How changes in an antibody Fv play out against a DUF3297 family protein

The target, a DUF3297 family protein from Rheinheimera (possibly one domain of it): MNDTTARPELPDRLSVQPRSPFYNAAVFEFDIGIRLNGKERFDVEEYCISEGWVKVPAGKAVDRRGQPLLMTMKGTVEAYYR
The starting binder, an antibody Fv with heavy chain H: and light chain L:, numbered straight along each chain: VH: QVQLTESGPGLVAPSQSLSITCTVSGFGFSGLSSHWVRQPPGKGLEWLVVIKLSDSTHYNSALKSRLSISKDNSKSQVFLKMNSLQTDDTAMYYCARGRTLEYWGQGTTLTVSS VL: DIELTQSPATLSVTPGDSVSLSCRASQSVGSYLHWYQQKSHESPRLLIKYASTLESGIPSRFSGSGSGTDFTLSINSVETEDFGMYFCQQDYRYPWTFGGGTKLEIK

Here is the predicted structure of the unmutated complex.
């Protein structure tokens, strides 16, 4: 099956964390681009367009499950399929 | 700026297994699928495998029985394992990122020789 | 598997010439055809994505055209840094495949 048809609409909020209620496996079949204030980022772990923030790793710190600890950055968020 | 670095054993005997690692530096791991591509000396490129953000994988069907890909998001690493190596597996092995293979590492050479 | 046939195998040209490289697919790939440059002892570099979209940072003398089964990479006024290998690649259907390459060399 090709990767190129019937891509789901990108949600208002999305997280790469599999335990998050905002994780979406169907979306993650495709490469995602995120811009914050017009600048592309490659380190976004979660975004919310309507609330205007992204979450990114806070340095190298991880939780007890090995997931990065996150910090919130505010701004205009754009999400798109690459 | 995304940077990719492959590391592997260099020289391996036939019938042994390969394990190579791609480490992403500069930026995080999110947003892009990860691929392995190889190139025998003086020859063209052969796509091997992808792992997507969903952990879904697709393998080159000719090699599927011998390949596996995995990743560790906390370490920004992608791993390729290949079993039952033969001399014609001698090649440069590249990790690449993005659906259109936007980012490439410098490659690591594998030589399979008795 | 979708086979990509690149022609010619070798192009010998003088800097300043304009050239076209062909990639033909064994079945339609729509616009899911990408072009890469590989210079001696270097990793491949994406030039053109989705048949005709120039990748950021690539000189405008490069352009791509085509859809379906027939694709062309054009280089207007070849420069000395352009010599090397050129590969096409499809991502329409797994497994993804590359063409055999065209070598662009100095005449």
């Amino acid at each position: 099956m090709n990767d190129t048809t019937a891509r789901p609409e990108l949600p208002d909020r999305l997280s790469v964390q599999p335990r998050s209620p905002f994780y979406n496996a169907a979306v993650f079949e495709f490469d995602i681009g995120i811009r914050l204030n017009g600048k592309e980022r490659f380190d976004v772990e979660e975004y919310c367009i309507s609330e205007g923030w992204v979450k990114v790793p806070a340095g190298k710190a991880v939780d007890r499950r090995g997931q990065p600890l996150l910090m919130t950055m505010k701004g205009t968020v754009e999400a798109y399929y690459r | 700026q995304v940077q990719l670095t492959e590391s592997g054993p260099g020289l391996v005997a036939p019938s042994q297994s390969l394990s190579i690692t791609c480490t992403v530096s500069g930026f995080g791991f999110s947003g892009l699928s990860s691929h392995w591509v190889r190139q025998p000396p003086g020859k063209g490129l052969e796509w091997l495998v992808v792992i997507k953000l969903s952990d879904s994988t697709h393998y080159n069907s000719a090699l599927k029985s011998r390949l596996s890909i995995s990743k560790d998001n906390s370490k920004s690493q992608v791993f390729l394992k290949m079993n039952s190596l033969q001399t014609d597996d001698t090649a440069m092995y590249y990790c690449a990122r993005g659906r259109t293979l936007e980012y490439w590492g410098q490659g690591t050479t594998l030589t399979v020789s008795s | 598997d979708i086979e990509l046939t690149q022609s010619p195998a070798t192009l010998s040209v003088t800097p300043g010439d304009s050239v076209s490289l062909s990639c033909r697919a064994s079945q339609s790939v729509g616009s899911y055809l990408h072009w890469y440059q590989q210079k001696s002892h270097e990793s491949p570099r994406l030039l053109i994505k989705y048949a005709s979209t120039l990748e950021s940072g690539i000189p405008s003398r490069f352009s791509g055209s085509g859809s379906g089964t027939d694709f062309t990479l054009s280089i207007n006024s070849v420069e000395t840094e352009d010599f090397g290998m050129y590969f096409c690649q499809q991502d329409y259907r797994y497994p993804w495949t590359f063409g055999g390459g065209t070598k662009l060399e100095i005449k």

The site on the target mixes grease and charge. Phe28 and Glu29 lie on a helix, Ile32 and Glu45 on strands, and Asp3, Asp31, Phe42, Val44 and Arg82 in loops. In the starting design the heavy chain makes most of the contacts. H:Phe27, H:Leu32 and H:Tyr103 pack on target Phe42, H:Ser30 and H:Gly31 hydrogen-bond along the neighboring stretch, and H:Lys52 and H:Arg99 pair with target acids. The light chain touches the target's first few residues through L:Tyr32 and L:Tyr92. Every structure and every verdict below is a model's computed opinion, not a laboratory measurement. Each round tries its changes on the running best.

Compare the H:Arg99Glu plus L:Tyr92Trp variant with the running best: which is predicted to bind the target more tightly? The running best does, so it stays. H:Arg99, in the third heavy loop, forms a salt bridge with target Asp3. Glu99 loses that and sits close to target Asp31, while H:Lys52 also loses its salt bridge with target Glu29. L:Trp92 still reaches target Asn2, now through a backbone hydrogen bond. A likely reason for the loss is an acid placed among acids, though the two changes are not separated.

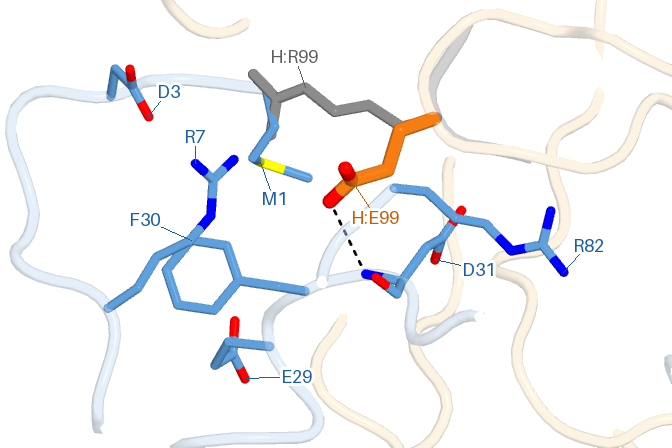
Close-up of H:Arg99Glu, old side chain gray and new one orange, with target residues including Asp3, Glu29 and Asp31 in blue. These views use one predicted model apiece and draw its polar contacts as dashes; the description keeps to bonds found in a majority of the models.

True or false: H:Leu32Lys with L:Asp91Met would cost the binder some of its binding to the target. True, and the predicted loss is large; neither change is kept. H:Leu32, in the first heavy loop, packs on target Phe42 and Arg82. With the changes, the model offers no placement it trusts, so there are no new contacts to read. L:Asp91 had no steady contact to lose. Plausibly, a charged lysine is a poor replacement for a greasy side chain beside a phenylalanine and an arginine.

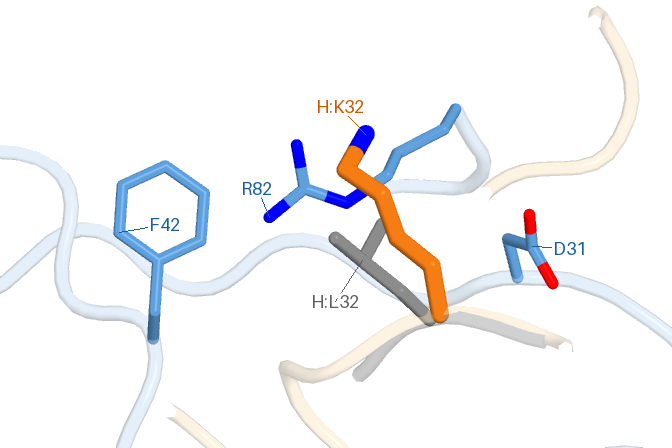
Close-up of H:Leu32Lys with target Asp31, Phe42 and Arg82.

Tell me whether H:Ser30Met plus H:Leu53Ala affects how the binder binds the target. It doesn't appear to: the prediction is about level, and the running best stays. H:Ser30 hydrogen-bonds to target Phe42, Val44 and Glu45. Met30 gives those up and packs on target Leu14, Val16, Phe28, Val44 and Glu45 instead. In the second heavy loop, the smaller Ala53 still packs on target Phe28. It looks like a trade of polar contacts for greasy ones.

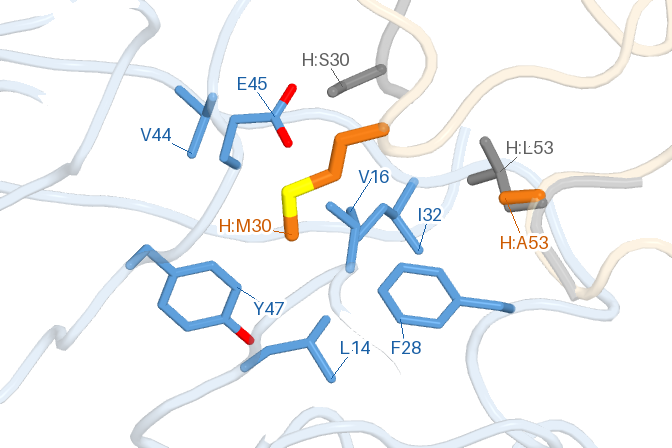
Close-up of H:Ser30Met and H:Leu53Ala with target residues including Val16, Phe28, Val44 and Glu45.

Would H:Ser30Ile with L:Arg93Asn hurt how this binder sticks to the target? No, it is predicted to help, and both changes carry forward. The same three hydrogen-bonding contacts of H:Ser30 disappear, yet Ile30 only brushes target Val44. L:Asn93, in the third light loop, lightly touches target Met1 and Asn2, much as the arginine touched Asn2. H:Leu32 now also packs on target Asp31. These contacts don't really explain the gain, nor do they show which change matters.

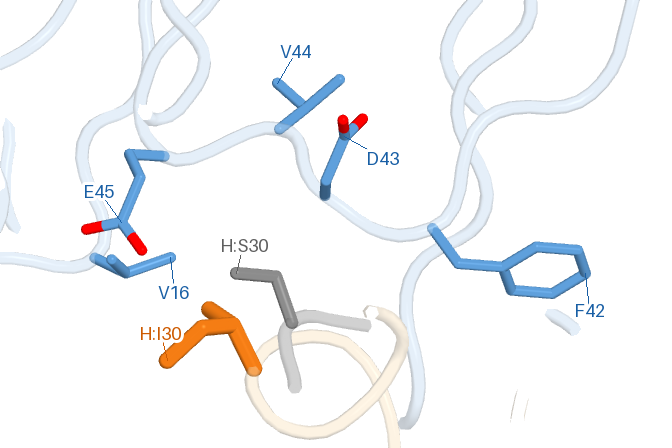
Close-up of H:Ser30Ile with target residues including Phe42, Val44 and Glu45.

Please excuse the basic question, but what does H:Ser54Trp plus L:Asn93Leu do to affinity for the target? It lowers it a great deal, by prediction, and both changes are dropped. H:Ser54, in the second heavy loop, sits against target Phe28 and hydrogen-bonds to it and to target Glu29. Trp54 leaves both for target Val16, Pro18 and Tyr23, and nearby H:Ser56 loses its own bond to Glu29. L:Leu93 finds no steady contact. Tryptophan is probably too big for the spot a serine filled.

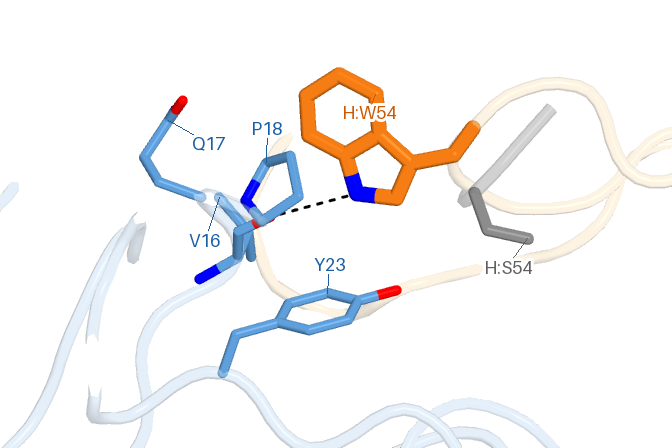
Close-up of H:Ser54Trp, the old binder laid onto the new pose, with target Val16, Gln17, Pro18 and Tyr23.

Compare the H:Gly31Arg plus L:Tyr32Phe variant with the running best: which is predicted to bind the target more tightly? Neither; they look about equivalent, and the running best stays. H:Gly31 has one backbone-to-backbone hydrogen bond with target Ile32. Arg31 swaps it for side-chain bonds to the backbones of Ile32 and Arg41, a salt bridge with target Glu40 and packing on Phe42. It also comes close to target Arg82, and that repulsion may offset some of the new contacts. L:Phe32 packs on target Thr4 just as the tyrosine did.

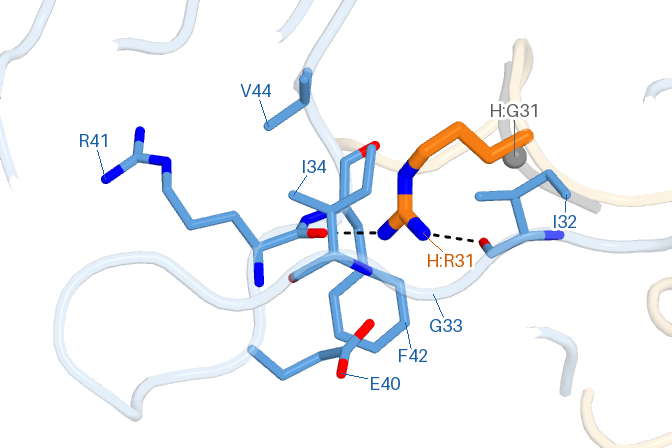
Close-up of H:Gly31Arg with target residues including Ile32, Glu40, Arg41 and Phe42.

True or false: H:Phe29Arg with H:Ser54Tyr would cost the binder some of its binding to the target. True; a large loss is predicted, and neither change is kept. H:Phe29 only grazes target Phe42, while H:Ser54 holds its place by target Phe28 and Glu29. No trustworthy placement comes back for the changed binder, so the new contacts are unknown. Bulk at 54 may be part of the trouble, but the arginine arrives in the same round and could share the blame.

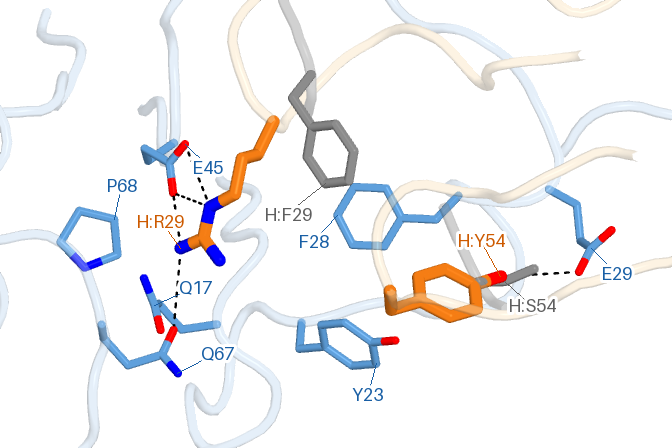
Close-up of H:Phe29Arg and H:Ser54Tyr with target residues including Tyr23, Phe28, Glu29 and Glu45.

Tell me whether H:Tyr103Phe plus L:Tyr92Asn affects how the binder binds the target. It seems to: binding is predicted to improve, and both changes carry forward. H:Tyr103, in the third heavy loop, is only skimming target Phe42 in the running best; Phe103 packs on it. L:Asn92 gains a hydrogen bond to target Asn2, where the tyrosine made slight contact. H:Ile30 now packs on target Val44 as well. Greasy meeting greasy and polar meeting polar would fit the gain, but the two can't be weighed separately.

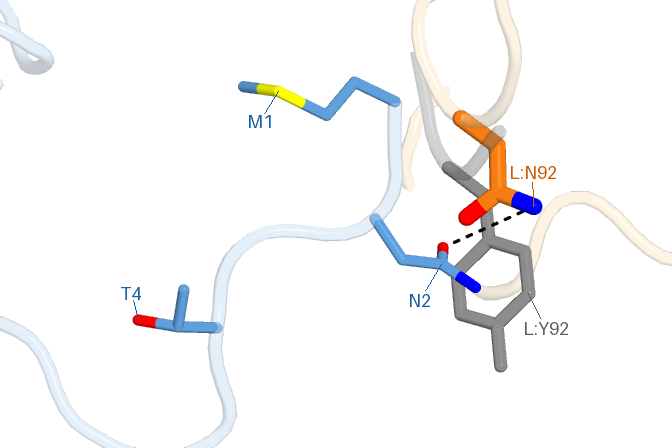
Close-up of L:Tyr92Asn with target Met1, Asn2 and Thr4.

Would H:Gly28Gln with H:Phe29Ile hurt how this binder sticks to the target? No, the prediction is that it helps, and both changes carry forward. H:Gly28 has a backbone-to-backbone hydrogen bond with target Phe42. Gln28 gives that up and packs on target Pro57, while Ile29 merely grazes Phe42. Next door, H:Ile30 picks up a backbone-to-backbone bond with Phe42 and packs on target Asp43. Perhaps the added side chain at 28 helps by covering more of the target.

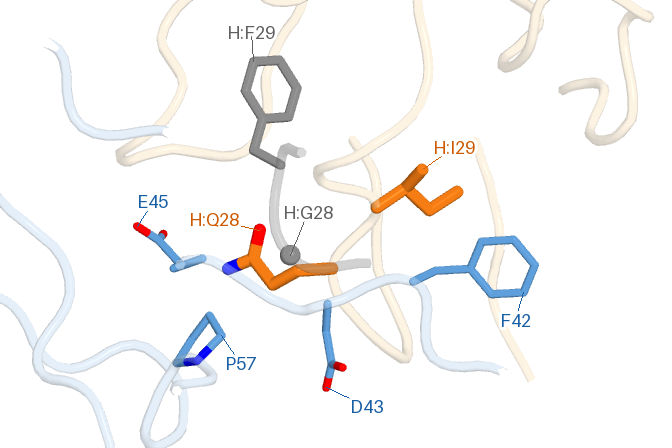
Close-up of H:Gly28Gln and H:Phe29Ile with target Phe42, Asp43, Glu45 and Pro57.

Please excuse the basic question, but what does H:Ser56Asn plus L:Tyr32Phe do to affinity for the target? It leaves it about where it was, by prediction, and the running best stays. H:Ser56, at the second heavy loop, hydrogen-bonds to target Glu29; Asn56 keeps that bond and packs on the same residue. L:Tyr32 packs on target Asn2 and Thr4 and hydrogen-bonds to Thr4, whereas Phe32 keeps only Asn2. Losing the tyrosine's hydroxyl probably explains the missing bond, which seems to matter little here.

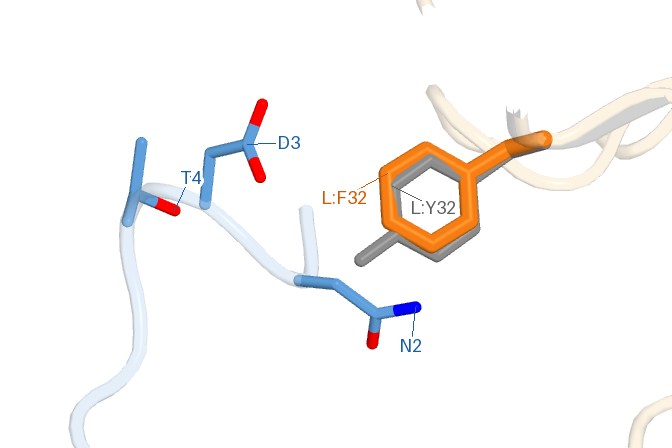
Close-up of L:Tyr32Phe with target Asn2, Asp3 and Thr4.

Compare the H:Ser56Thr plus L:Tyr32Asp variant with the running best: which is predicted to bind the target more tightly? Neither; they come out about level, and the running best stays. Thr56 does what Asn56 did, keeping the hydrogen bond to target Glu29 and packing on it. L:Asp32 drops nearly everything the tyrosine had, with only a light touch on target Asn2. The likely reading is that this light-chain contact carries little weight.

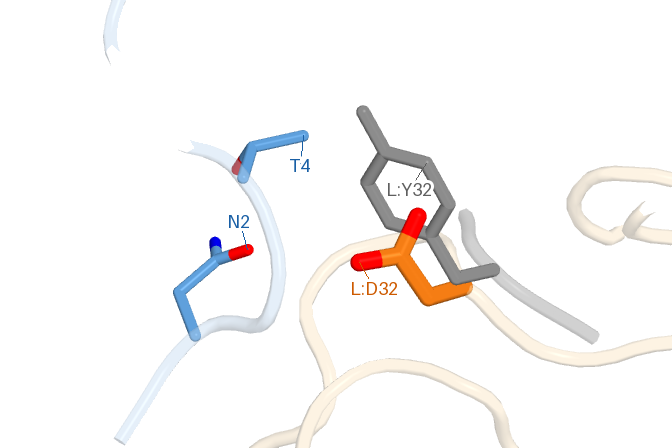
Close-up of L:Tyr32Asp with target Asn2 and Thr4.

True or false: H:Gln28Gly with H:Ile30Gly would cost the binder some of its binding to the target. True; the predicted loss is large, and neither change is kept. H:Gln28 packs on target Pro57, and H:Ile30 on Val16, Asp43, Val44, Glu45 and Pro57. The two glycines make only glancing contacts, and the whole binder shifts. H:Leu32 and H:Phe103 both come off target Phe42. Two missing side chains in one loop may leave too little to hold the pose.

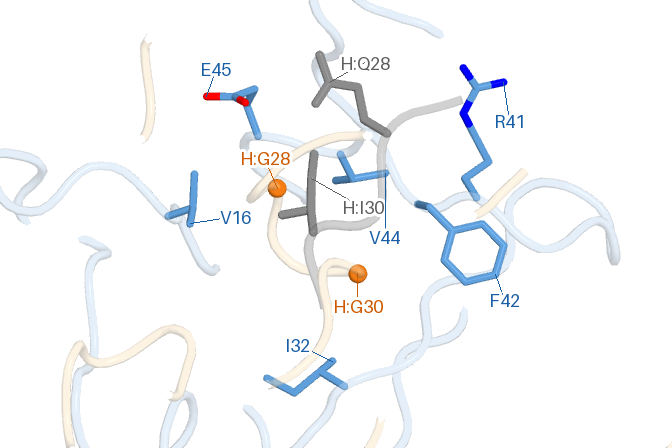
Close-up of H:Gln28Gly and H:Ile30Gly, the old binder laid onto the new pose, with target residues including Val16, Phe42, Val44 and Glu45.

Tell me whether H:Gly31Thr plus L:Tyr50Phe affects how the binder binds the target. It seems to: binding is predicted to improve, and both changes carry forward. H:Gly31 bonds backbone to backbone with target Ile32. Thr31 keeps that, adds the same kind of bond with Phe42, reaches both backbones with its side chain and packs on Ile32. L:Tyr50, in the second light loop, barely met target Arg82, and Phe50 has no steady contact. Threonine's small polar side chain is the likelier source of the gain.

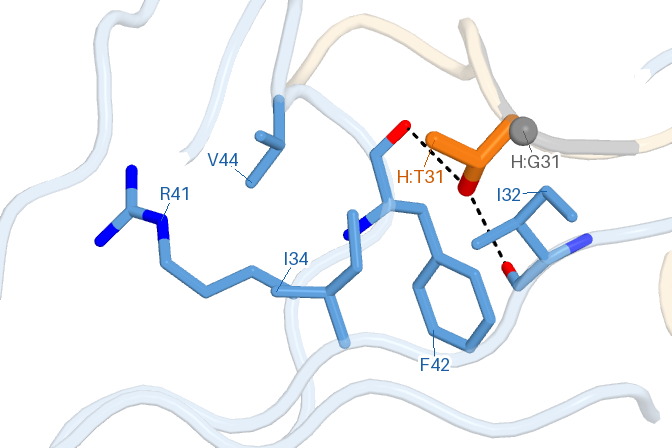
Close-up of H:Gly31Thr with target residues including Ile32, Arg41, Phe42 and Val44.

Would H:Phe27Tyr with H:Ser54Gly hurt how this binder sticks to the target? Yes, it's predicted to hurt badly, and neither change is kept. H:Tyr27 packs on target Phe42 as the phenylalanine did. Gly54 loses the serine's contacts with target Phe28 and Glu29, leaving a backbone hydrogen bond to target Tyr23. The binder shifts, and H:Ile30 and H:Thr31 lose backbone-to-backbone bonds. The missing serine side chain is a reasonable suspect, though Tyr27 isn't cleared.

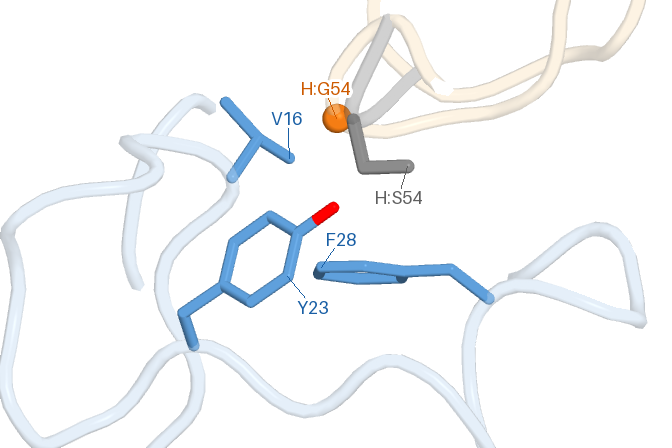
Close-up of H:Ser54Gly, the old binder laid onto the new pose, with target Val16, Tyr23 and Phe28.

Please excuse the basic question, but what does H:Ile30Ser plus L:Tyr94Trp do to affinity for the target? It leaves it about the same, by prediction, and the running best stays. Ser30 keeps the backbone-to-backbone bond with target Phe42 and the packing on Asp43. It gives up Val16, Val44 and Pro57 and gains a hydrogen bond to target Glu45. L:Tyr94 only grazed target Asp3, and Trp94 has no steady contact. Once more, polar contact seems able to stand in for greasy contact at 30.

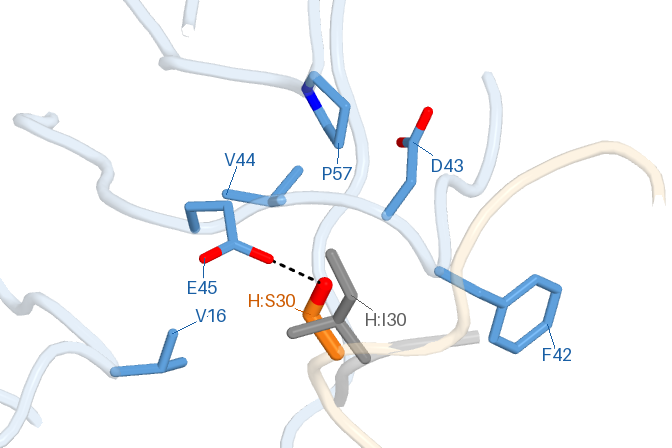
Close-up of H:Ile30Ser with target residues including Phe42, Val44, Glu45 and Pro57.

The best design overall is therefore the one from the round with H:Gly31Thr and L:Tyr50Phe, predicted to bind far better than the start: VH: QVQLTESGPGLVAPSQSLSITCTVSGFQIITLSSHWVRQPPGKGLEWLVVIKLSDSTHYNSALKSRLSISKDNSKSQVFLKMNSLQTDDTAMYYCARGRTLEFWGQGTTLTVSS VL: DIELTQSPATLSVTPGDSVSLSCRASQSVGSYLHWYQQKSHESPRLLIKFASTLESGIPSRFSGSGSGTDFTLSINSVETEDFGMYFCQQDNNYPWTFGGGTKLEIK

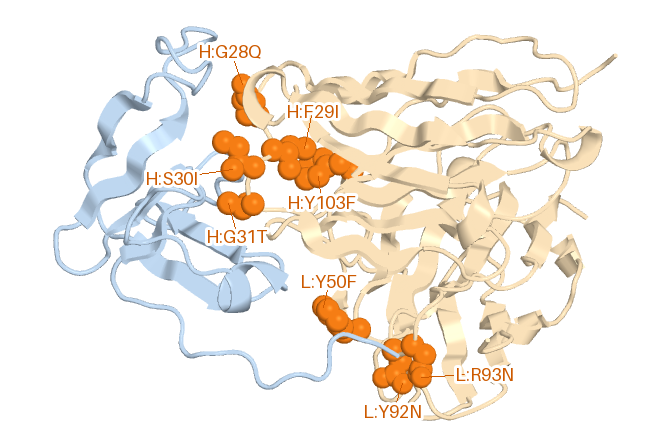
The whole final complex, target pale blue and binder pale orange, with the side chains that differ from the start as orange spheres.

What does this target want from a binder? The predictions favor a heavy chain that surrounds target Phe42 with greasy side chains: Phe at H:27, Leu at H:32 and Phe at H:103. Lysine at H:32 came with a large predicted loss, in company with a light-chain change. At H:31, threonine looks best, while arginine does no better than glycine. H:30 accepts serine, methionine or isoleucine, but avoid glycine there, at least when H:28 is glycine too.

Keep serine at H:54, beside target Phe28 and Glu29. Tryptophan, tyrosine and glycine there all came with large predicted losses, each alongside another change. H:56 is more forgiving, since serine, asparagine and threonine all keep the bond to Glu29. Facing target Asp3, Glu29 and Asp31, favor positive or neutral polar side chains such as H:Lys52, and avoid an acid at H:99. The light chain matters less in these predictions: L:32 tolerates phenylalanine or aspartate, and asparagine at L:92 suits target Asn2.